A minibinder for a thioredoxin domain-containing protein

A tryptophan on a loop, offering its broad indole ring to a partner, is the most distinctive residue of this site. The target is a thioredoxin domain-containing protein from Flavobacteriia, possibly one domain of a longer chain, and the binder is a minibinder of 69 residues. Every complex described here is a model, and every binding outcome is a prediction drawn from those models rather than a measurement.

Target sequence: MKMYSLLLILMFCGMVNAQESFEENVQDVEVIEEVEINWFTDFKTAKAAAKKQSKPMLVYFTGSDWCKPCVKLKKDFFNTPQFAEASEDYIVVMLDIPYRDDIITIEQKQINKDMQKKLRVSKFPTLLALDHNGRERNRMERYSFPDPQYYWEFMDNNERLFGL

Starting binder sequence: QNKKMKLYLFWVVAKKGDDVLFILEFQHRIEEMSDEEMDKKAEELAKEILKENGVTDVEIVNINFAVIE

This is the structural model for those sequences.
Amino acid sequence: MKMYSLLLILMFCGMVNAQESFEENVQDVEVIEEVEINWFTDFKTAKAAAKKQSKPMLVYFTGSDWCKPCVKLKKDFFNTPQFAEASEDYIVVMLDIPYRDDIITIEQKQINKDMQKKLRVSKFPTLLALDHNGRERNRMERYSFPDPQYYWEFMDNNERLFGL
Amino acid sequence: QNKKMKLYLFWVVAKKGDDVLFILEFQHRIEEMSDEEMDKKAEELAKEILKENGVTDVEIVNINFAVIE
């Protein structure tokens, strides 16, 4: 019993031994490759990198604690292997404007609000495509979830615009 | 003439002064219209809901909508 207890608890996730229901399903663990993207969180720093590397920018305005469509877009589009690959040609910037004051610094929140005004962003989510000098060439506003198809069309258009 | 009504899901965020945020999620069946007309409709519906709950003098700060049927 003890030997197959180590072996069989791995295979019968529905079988009930309440005290032993959490003993190691280690062998059933599937390793999922994480999607890792190096997001800038400050526009000025990102723009300097874009100019140095001669890369266009993707500038994402979000509201992490109040914008449910923004959270859904992150899951459906930004957190995909396909976006991770496409994003390699860009400097990617996330400008969060949370409602709470404890998610980012008050100073960074004000900087992001100032950029929102400068770039005339009035809708969330908004994804801007800027050239390496910071000039806007394209934008996508709002997200009609759960279908990110318009965001993929936006990326296809950007690849054409920037010769990627 | 033969425009069909569609069921829309709306997300509308409103604020009152500097300190209070209202996040509204609601469904409404309407005919498809331009984004500008949808924004006006969403604002009207959100303000009506808030008024029915005793909340007036709000600023609408964000609108999203999607067809769900």

In the starting model, binder residues V13 on strand 1, L21 and I23 on strand 2, and N62 on strand 3 surround the target's W66. Binder W11 rests against target K68, P69 and F145, while binder D19 and L21 meet target Y99. Strand 3 makes hydrogen bonds along the target loops that carry F124 and R142 to S144. Salt bridges join binder E25 to target K68 and binder D39 to target R142.

Each variant is compared with the working design, the best so far, which is at first the starting binder. All substitutions are in the binder. Both chains have a position 66, and W66 always means the target's tryptophan.

1. With I23->T on strand 2 and F65->Y on strand 3, predicted binding is greatly reduced. I23 lies against the target's W66, and the backbone of F65 hydrogen-bonds to target S144, but the variant cannot be placed reliably on the target. Threonine is smaller and more polar than isoleucine and may cover the indole poorly, although the added hydroxyl at 65 could also contribute.

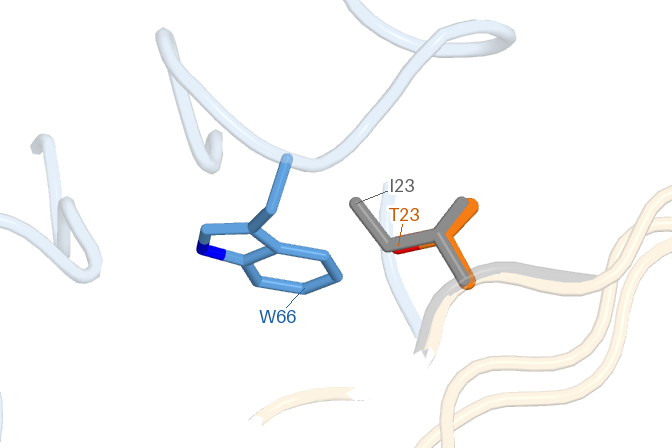
I23->T beside target W66, with the old side chain in gray, the new one in orange and the target's residues in blue. These views use one predicted model apiece and draw its polar contacts as dashes; the text follows the consensus of the predictions, so the two can differ.

2. The pair D18->E, in a loop, and A66->Q, on strand 3, comes out ahead in the prediction. D18 has no lasting contact, whereas E18 makes a backbone hydrogen bond to target Y99. Like the alanine, Q66 lies against target S144, and its amide also forms a hydrogen bond to the backbone of target F145. The binder shifts, and its F65 gives up the bond to S144. The new bonds plausibly outweigh that loss, though neither substitution can take the credit alone. Both enter the working design.

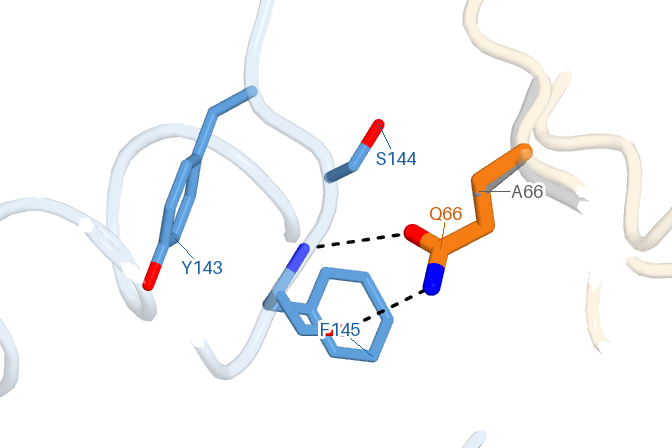
A66->Q with target Y143, S144 and F145.

3. V13->G, H28->S and V61->M, one on each strand, make predicted binding much weaker. Glycine at 13 loses the valine's contact with the target's W66. M61 settles against that ring, which V61 only grazes, and position 28 stays clear of the target. The added methionine contact evidently does not rescue the variant. Glycine both removes nonpolar surface and tends to destabilize a strand, so it is the likeliest cause.

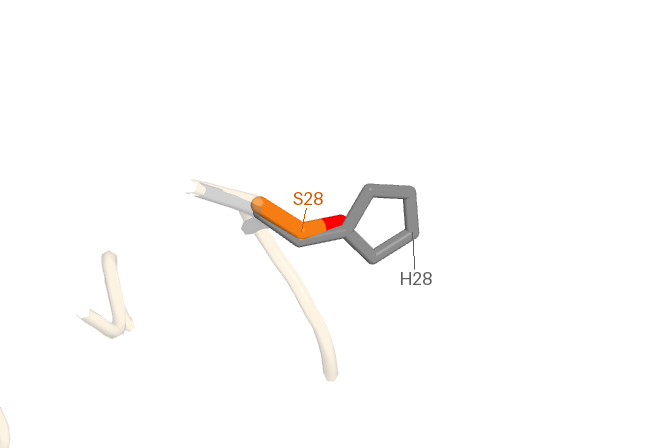
H28->S, with no target residue near enough to be drawn.

4. The calculation disfavors M5->L on strand 1 combined with E25->H and R29->Y on strand 2. Positions 5 and 29 have no lasting target contact before or after. In the working design E25 now only brushes target F22, and H25 brushes target G14 instead. The binder moves, and its E18 loses the backbone bond to target Y99. That loss may matter, but these faint local contacts do not show which substitution brings it about.

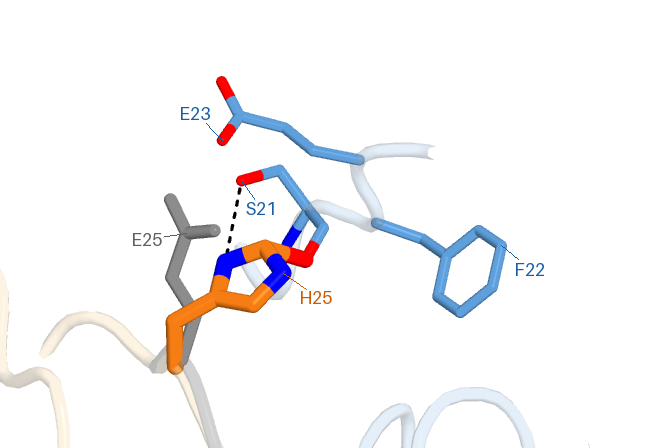
E25->H with target S21, F22 and E23.

5. Predicted binding falls sharply with L9->V on strand 1 and Q66->H on strand 3. The shorter valine gives up the leucine's light touch on target F145. H66 remains against target S144 but lacks the glutamine's hydrogen bond to the F145 backbone, and the binder shifts. Both changes loosen the hold on the same target residue, which may explain the size of the drop.

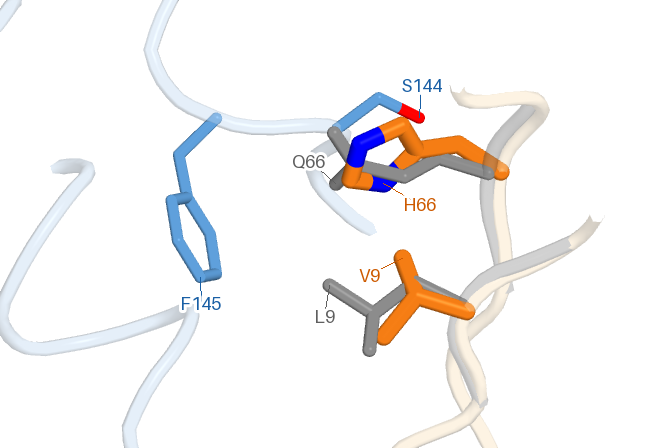
Q66->H and L9->V with target S144 and F145.

6. A variant carrying E25->K on strand 2 and N62->D on strand 3 comes out far behind in the prediction. No dependable bound arrangement emerges. In the working design, N62 sits against target W66 and F124 and hydrogen-bonds to the F124 backbone. Aspartate has nearly the same shape, but it cannot donate a side-chain hydrogen bond and would put a charge among aromatic rings. K25 also reverses a charge that pairs with target K68 in the starting model, so either change could be harmful.

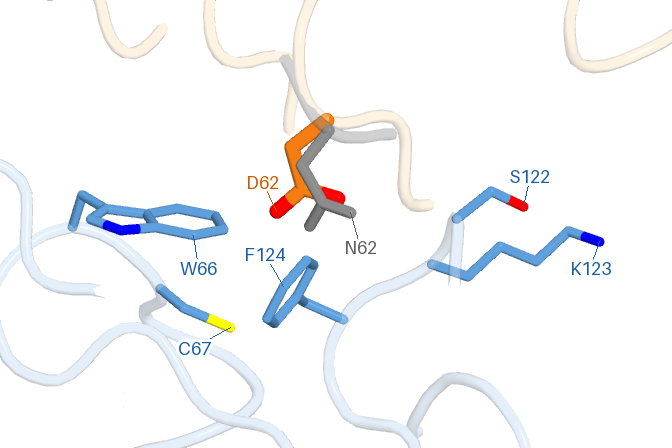
N62->D with target W66, C67, S122, K123 and F124.

7. Predicted binding is improved by V20->G and H28->E on strand 2 together with N53->K on the helix. Position 20 hydrogen-bonds to target Y99 through its backbone, and glycine keeps that bond. Positions 28 and 53 make no lasting contact in either form. The binder settles somewhat differently, perhaps helped by the flexibility of glycine, but the contacts do not explain the gain. All three substitutions are carried forward.

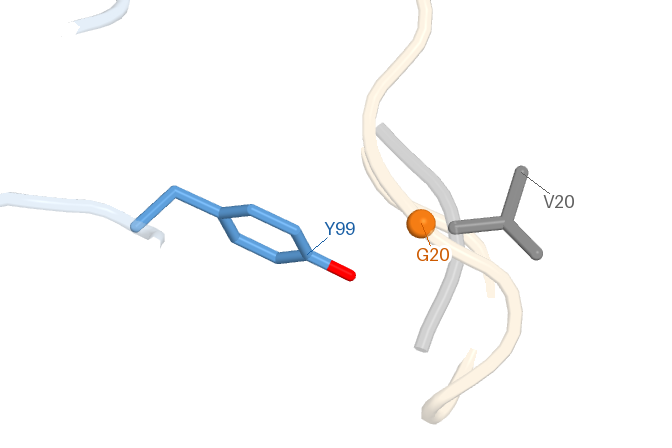
V20->G beside target Y99.

8. E25->R on strand 2, with V61->A and F65->Y on strand 3, is strongly disfavored by the calculation. Y65 gains a hydrogen bond to target R142, which the phenylalanine only skims. However, R25 loses the glutamate's slight contact with target K68, and A61 no longer reaches the target's W66. As the binder shifts, its L21 also leaves that ring. Thinner cover over the indole and a positive charge near K68 probably cost more than the new bond supplies.

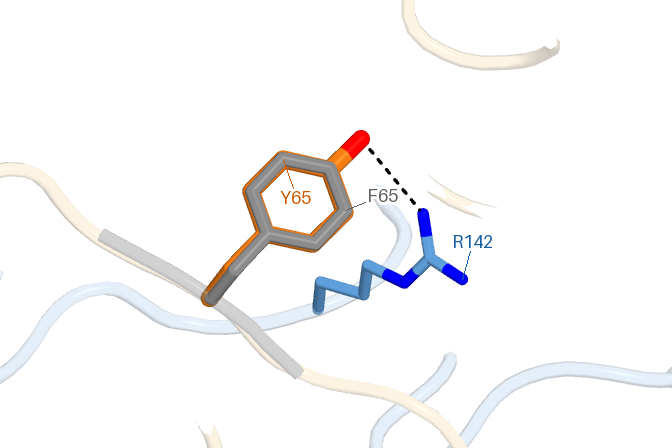
F65->Y beside target R142.

9. When Q27->W on strand 2 accompanies Q66->M on strand 3, predicted binding is weaker. Neither residue at 27 engages the target. Methionine is about as long as glutamine and still lies against target S144, but it has no amide with which to bond to the F145 backbone. The binder moves and also loses the bond from its G20 to target Y99. The result suggests that filling the space at binder position 66 is not enough.

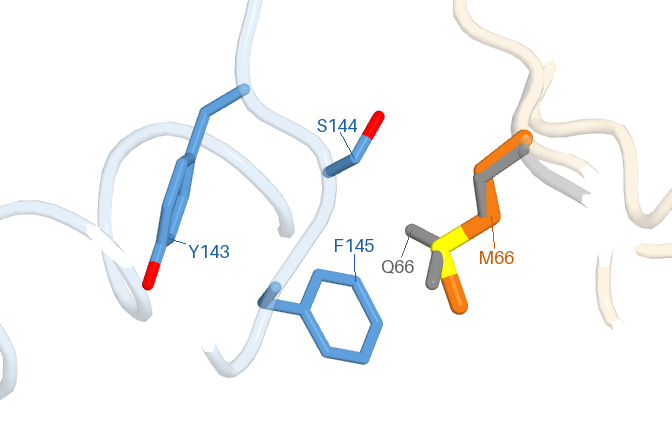
Q66->M with target Y143, S144 and F145.

10. E25->Y on strand 2 and D39->E on the helix together leave predicted binding far weaker. The modeling finds no convincing placement for this variant. In the working design, D39 forms a salt bridge with target R142, and E25 is just within reach of target K68. Glutamate at 39 keeps the charge but extends it by a methylene group, while tyrosine at 25 replaces a charge with bulk. The pairing with either basic residue could suffer.

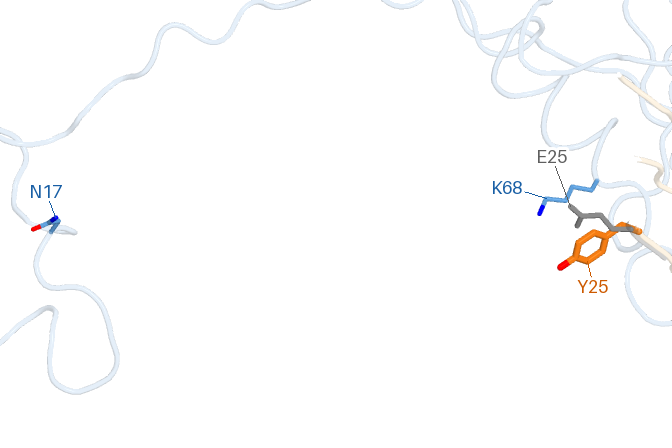
E25->Y with target N17 and K68.

11. The prediction puts E25->R on strand 2, paired with N64->E on strand 3, far behind. Again the binder has no well-defined position. N64 normally fits against target P69 and R142 and hydrogen-bonds to the backbone of target F124. Glutamate might seem a good partner for the arginine, but it is longer than asparagine and lacks its hydrogen-bond donor. R25 also appears in the unfavorable variant 8, so the loss cannot be assigned to position 64 alone.

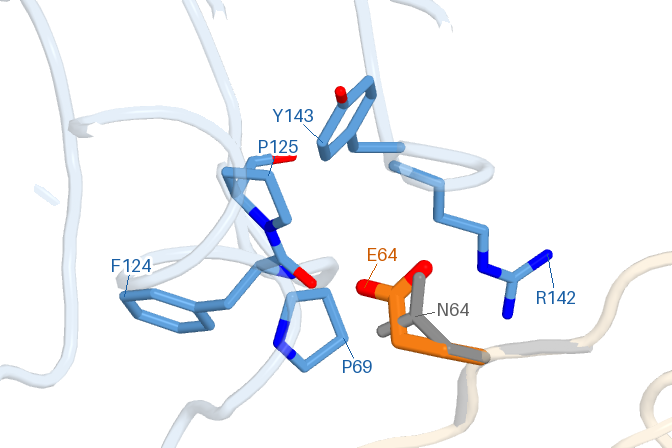
N64->E with target P69, F124, P125, R142 and Y143.

12. Two substitutions on strand 2, G20->W and F26->E, greatly reduce predicted binding. W20 lies against target W66 and Y99, but the glycine's backbone bond to Y99 disappears and the binder shifts. Position 26 has no lasting target contact either way. The large ring may displace a well-seated strand, or the loss of F26 may weaken the binder's own fold. More aromatic contact does not in itself secure a better prediction.

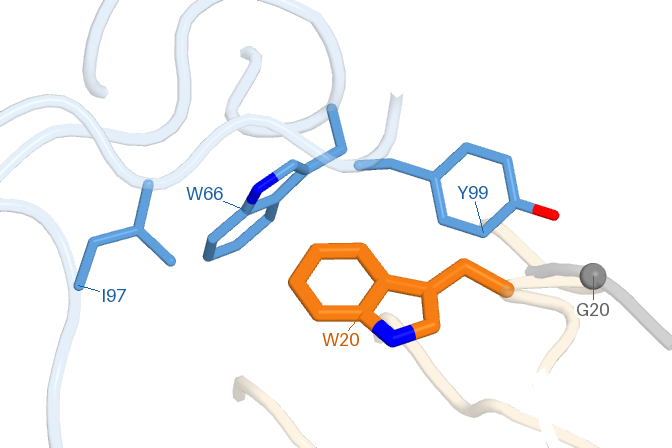
G20->W with target W66, I97 and Y99.

13. For V13->F on strand 1 with D19->Q on strand 2, predicted binding is much weaker. F13 keeps the valine's contact with target W66 and extends to Y99, and Q19 makes a backbone bond to Y99, which D19 only grazes. Binder F65 also comes to rest on target R142. Yet binder L21 loses W66, and binder N64 trades its bond to the target's F124 backbone for one to the Y143 backbone. The phenyl ring may crowd a group of side chains that already fits the indole.

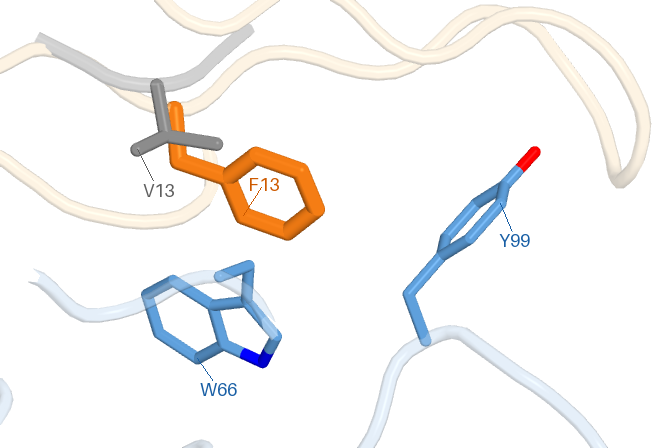
V13->F with target W66 and Y99.

14. The conservative substitutions E18->D, in the loop, and I63->L, on strand 3, come out behind in the prediction. Their own contacts hardly change: position 18 stays at the fringe of target Y99, and position 63 keeps its backbone bond to target R142. The binder nevertheless shifts, so that its W11 meets target W66 and C67 while its I23 leaves W66. Binder N64 again switches from the target's F124 backbone to that of Y143. Leucine suits a strand less well than the beta-branched isoleucine, which may contribute to this rearrangement.

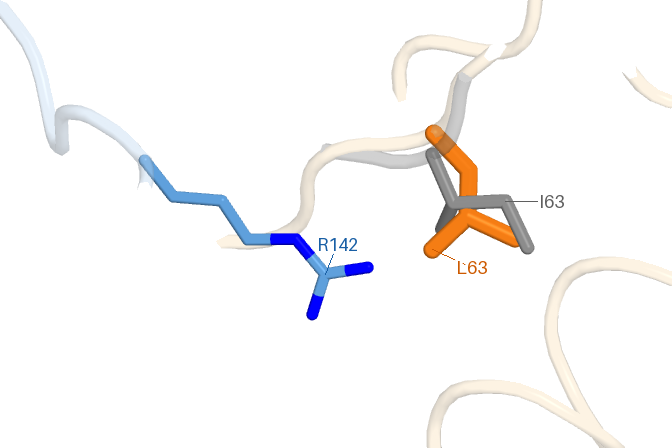
I63->L beside target R142.

15. Predicted binding is reduced with Q27->E on strand 2 and Q66->S on strand 3. Serine preserves both the contact with target S144 and the hydrogen bond to the F145 backbone, and position 27 remains away from the target. As the binder shifts, its W11 gains target W66 and C67 and its N64 gains a bond to the target's Y143 backbone, but its I23 comes off W66. A shorter side chain may have to draw the strand closer to make the same bond, so reach could matter as well as polarity.

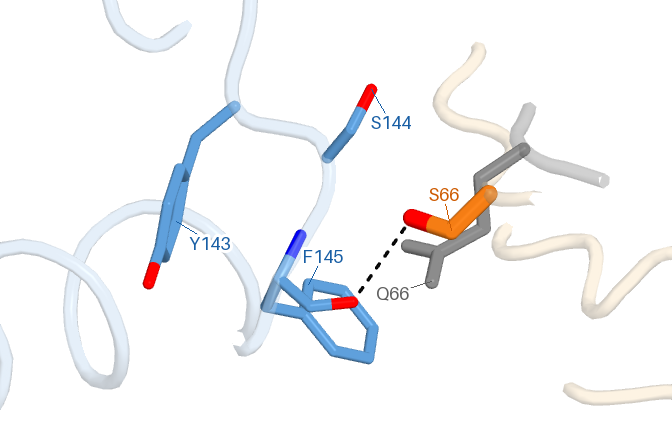
Q66->S with target Y143, S144 and F145.

16. The calculation heavily disfavors I23->H and Q27->F on strand 2 together with N62->Y on strand 3. It yields no trustworthy model of the complex. I23 and N62 both border the target's W66 in the working design, whereas Q27 makes no lasting contact. Histidine puts a polar ring in place of an aliphatic contact, and tyrosine is probably too large for the space where asparagine bonds to the target's F124 backbone. Either could disrupt the site.

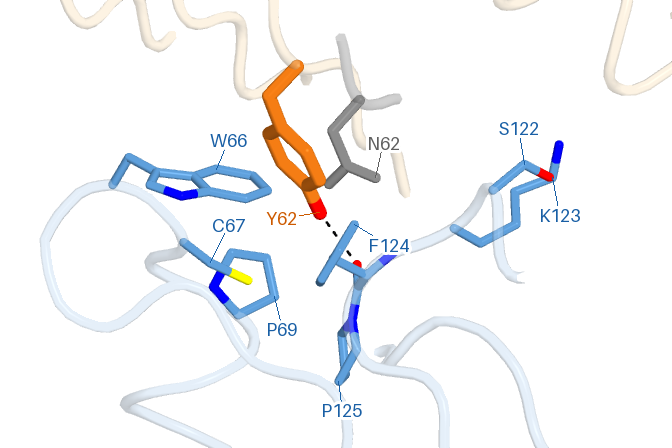
N62->Y with target W66, C67, P69 and S122 to P125.

17. With V13->T, F26->L and N64->E, one on each strand, predicted binding drops steeply. The variant finds no reliable seat on the target. Threonine keeps the shape of valine but would bring a hydroxyl to the target's W66, and F26 has no lasting target contact to lose. Variant 11 shares E64 and behaves the same way, which strengthens the suspicion that the asparagine's fit beside target P69 and F124 is hard to replace.

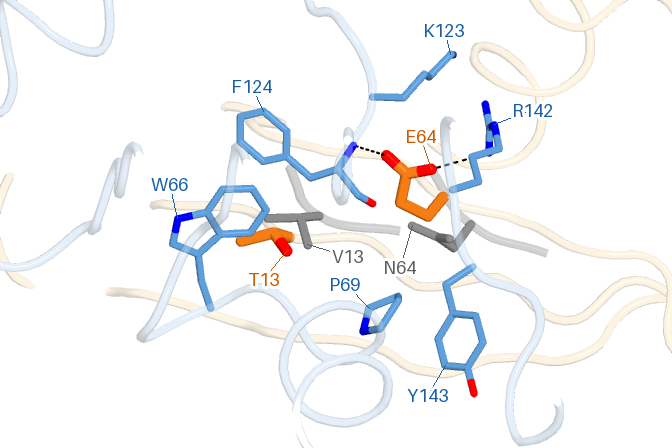
N64->E and V13->T with target W66, P69, K123, F124, R142 and Y143.

18. W11->I on strand 1, with M33->R in a loop, gives stronger predicted binding. In the working design, W11 lies against target K68 and F145. Isoleucine keeps both contacts and adds target P69, while position 33 has no lasting contact before or after. A compact, branched side chain may fit beside the proline better than an indole does, although an indirect effect of R33 cannot be excluded. Both substitutions join the working design.

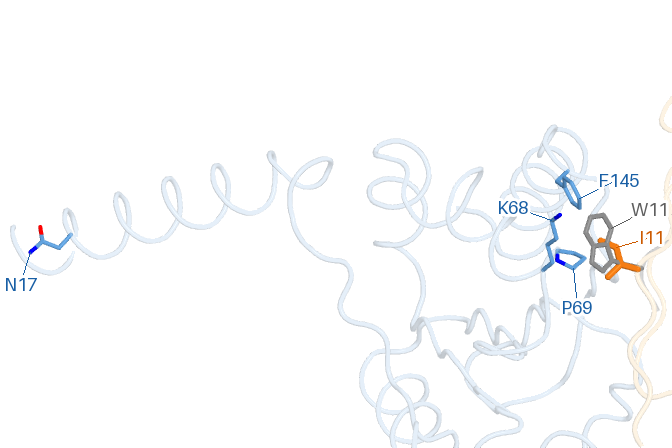
W11->I with target N17, K68, P69 and F145.

19. The combination of I11->K on strand 1 and Q66->H on strand 3 falls far behind in the prediction. K11 loses target K68 and F145 and retains only a glancing contact with P69, and binder L9 also leaves F145. H66 lies against target S144 and F145 but bonds to the backbone of S144 instead of F145. Added contacts from binder V61 to target W66 and from binder N64 to target S144 do not compensate. Lysine probably suits this patch poorly, bringing a positive charge to nonpolar surface next to the target's own lysine.

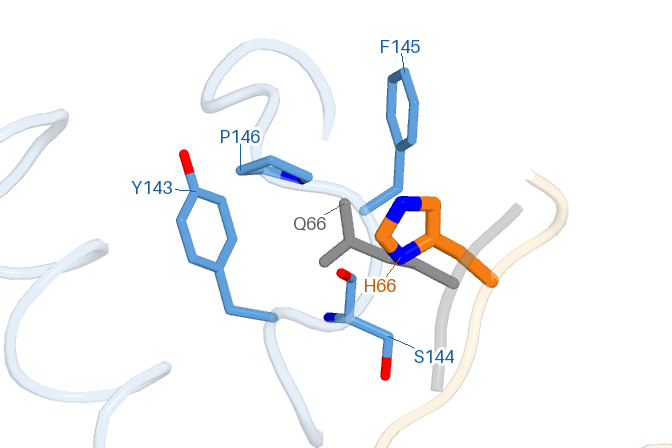
Q66->H with target Y143, S144, F145 and P146.

The best design overall is variant 18. It carries W11->I, D18->E, V20->G, H28->E, M33->R, N53->K and A66->Q. Its predicted binding is far stronger than that of the starting binder, and its interface is modeled with confidence.

Final binder sequence: QNKKMKLYLFIVVAKKGEDGLFILEFQERIEERSDEEMDKKAEELAKEILKEKGVTDVEIVNINFQVIE

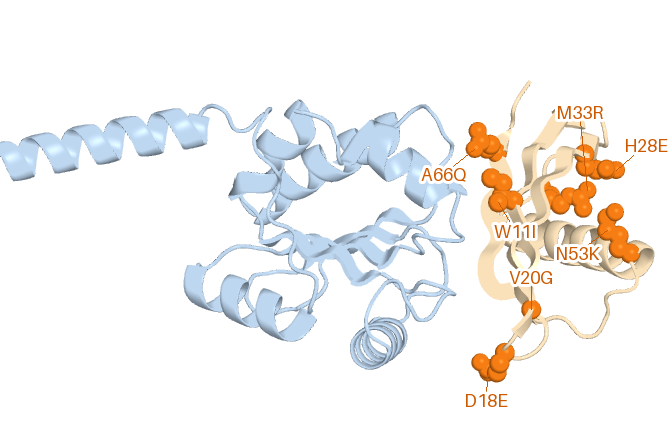
The whole final complex, with the target in pale blue, the binder in pale orange and the side chains that differ from the start as orange spheres.

Because every variant combines substitutions, the preferences at single positions are inferences. The predictions favor a binder that surrounds the target's W66 with medium-sized aliphatic side chains, here V13, L21 and I23. They also favor nonpolar residues at binder positions 9 and 11, with leucine against target F145 and isoleucine across target K68, P69 and F145.

Along strand 3, the calculations prefer neutral amides of suitable length. Binder N62 and N64 bond to the target's F124 backbone, and binder Q66 reaches the F145 backbone. The binder's own backbone holds target R142 through I63 and target Y99 through E18 and G20. Acidic residues at binder positions 25 and 39 complete the final model with salt bridges to target K68 and R142.

The predictions argue against polar groups, glycine or a larger ring at binder position 13, polar residues at 23, and a tryptophan at 20. They likewise disfavor a positive charge at 11, loss of the acid at 25, and acidic replacements for the asparagines at 62 and 64. Above all, they discourage new contacts that come at the cost of the existing fit around the target's W66 or the hydrogen bonds to its F124 backbone.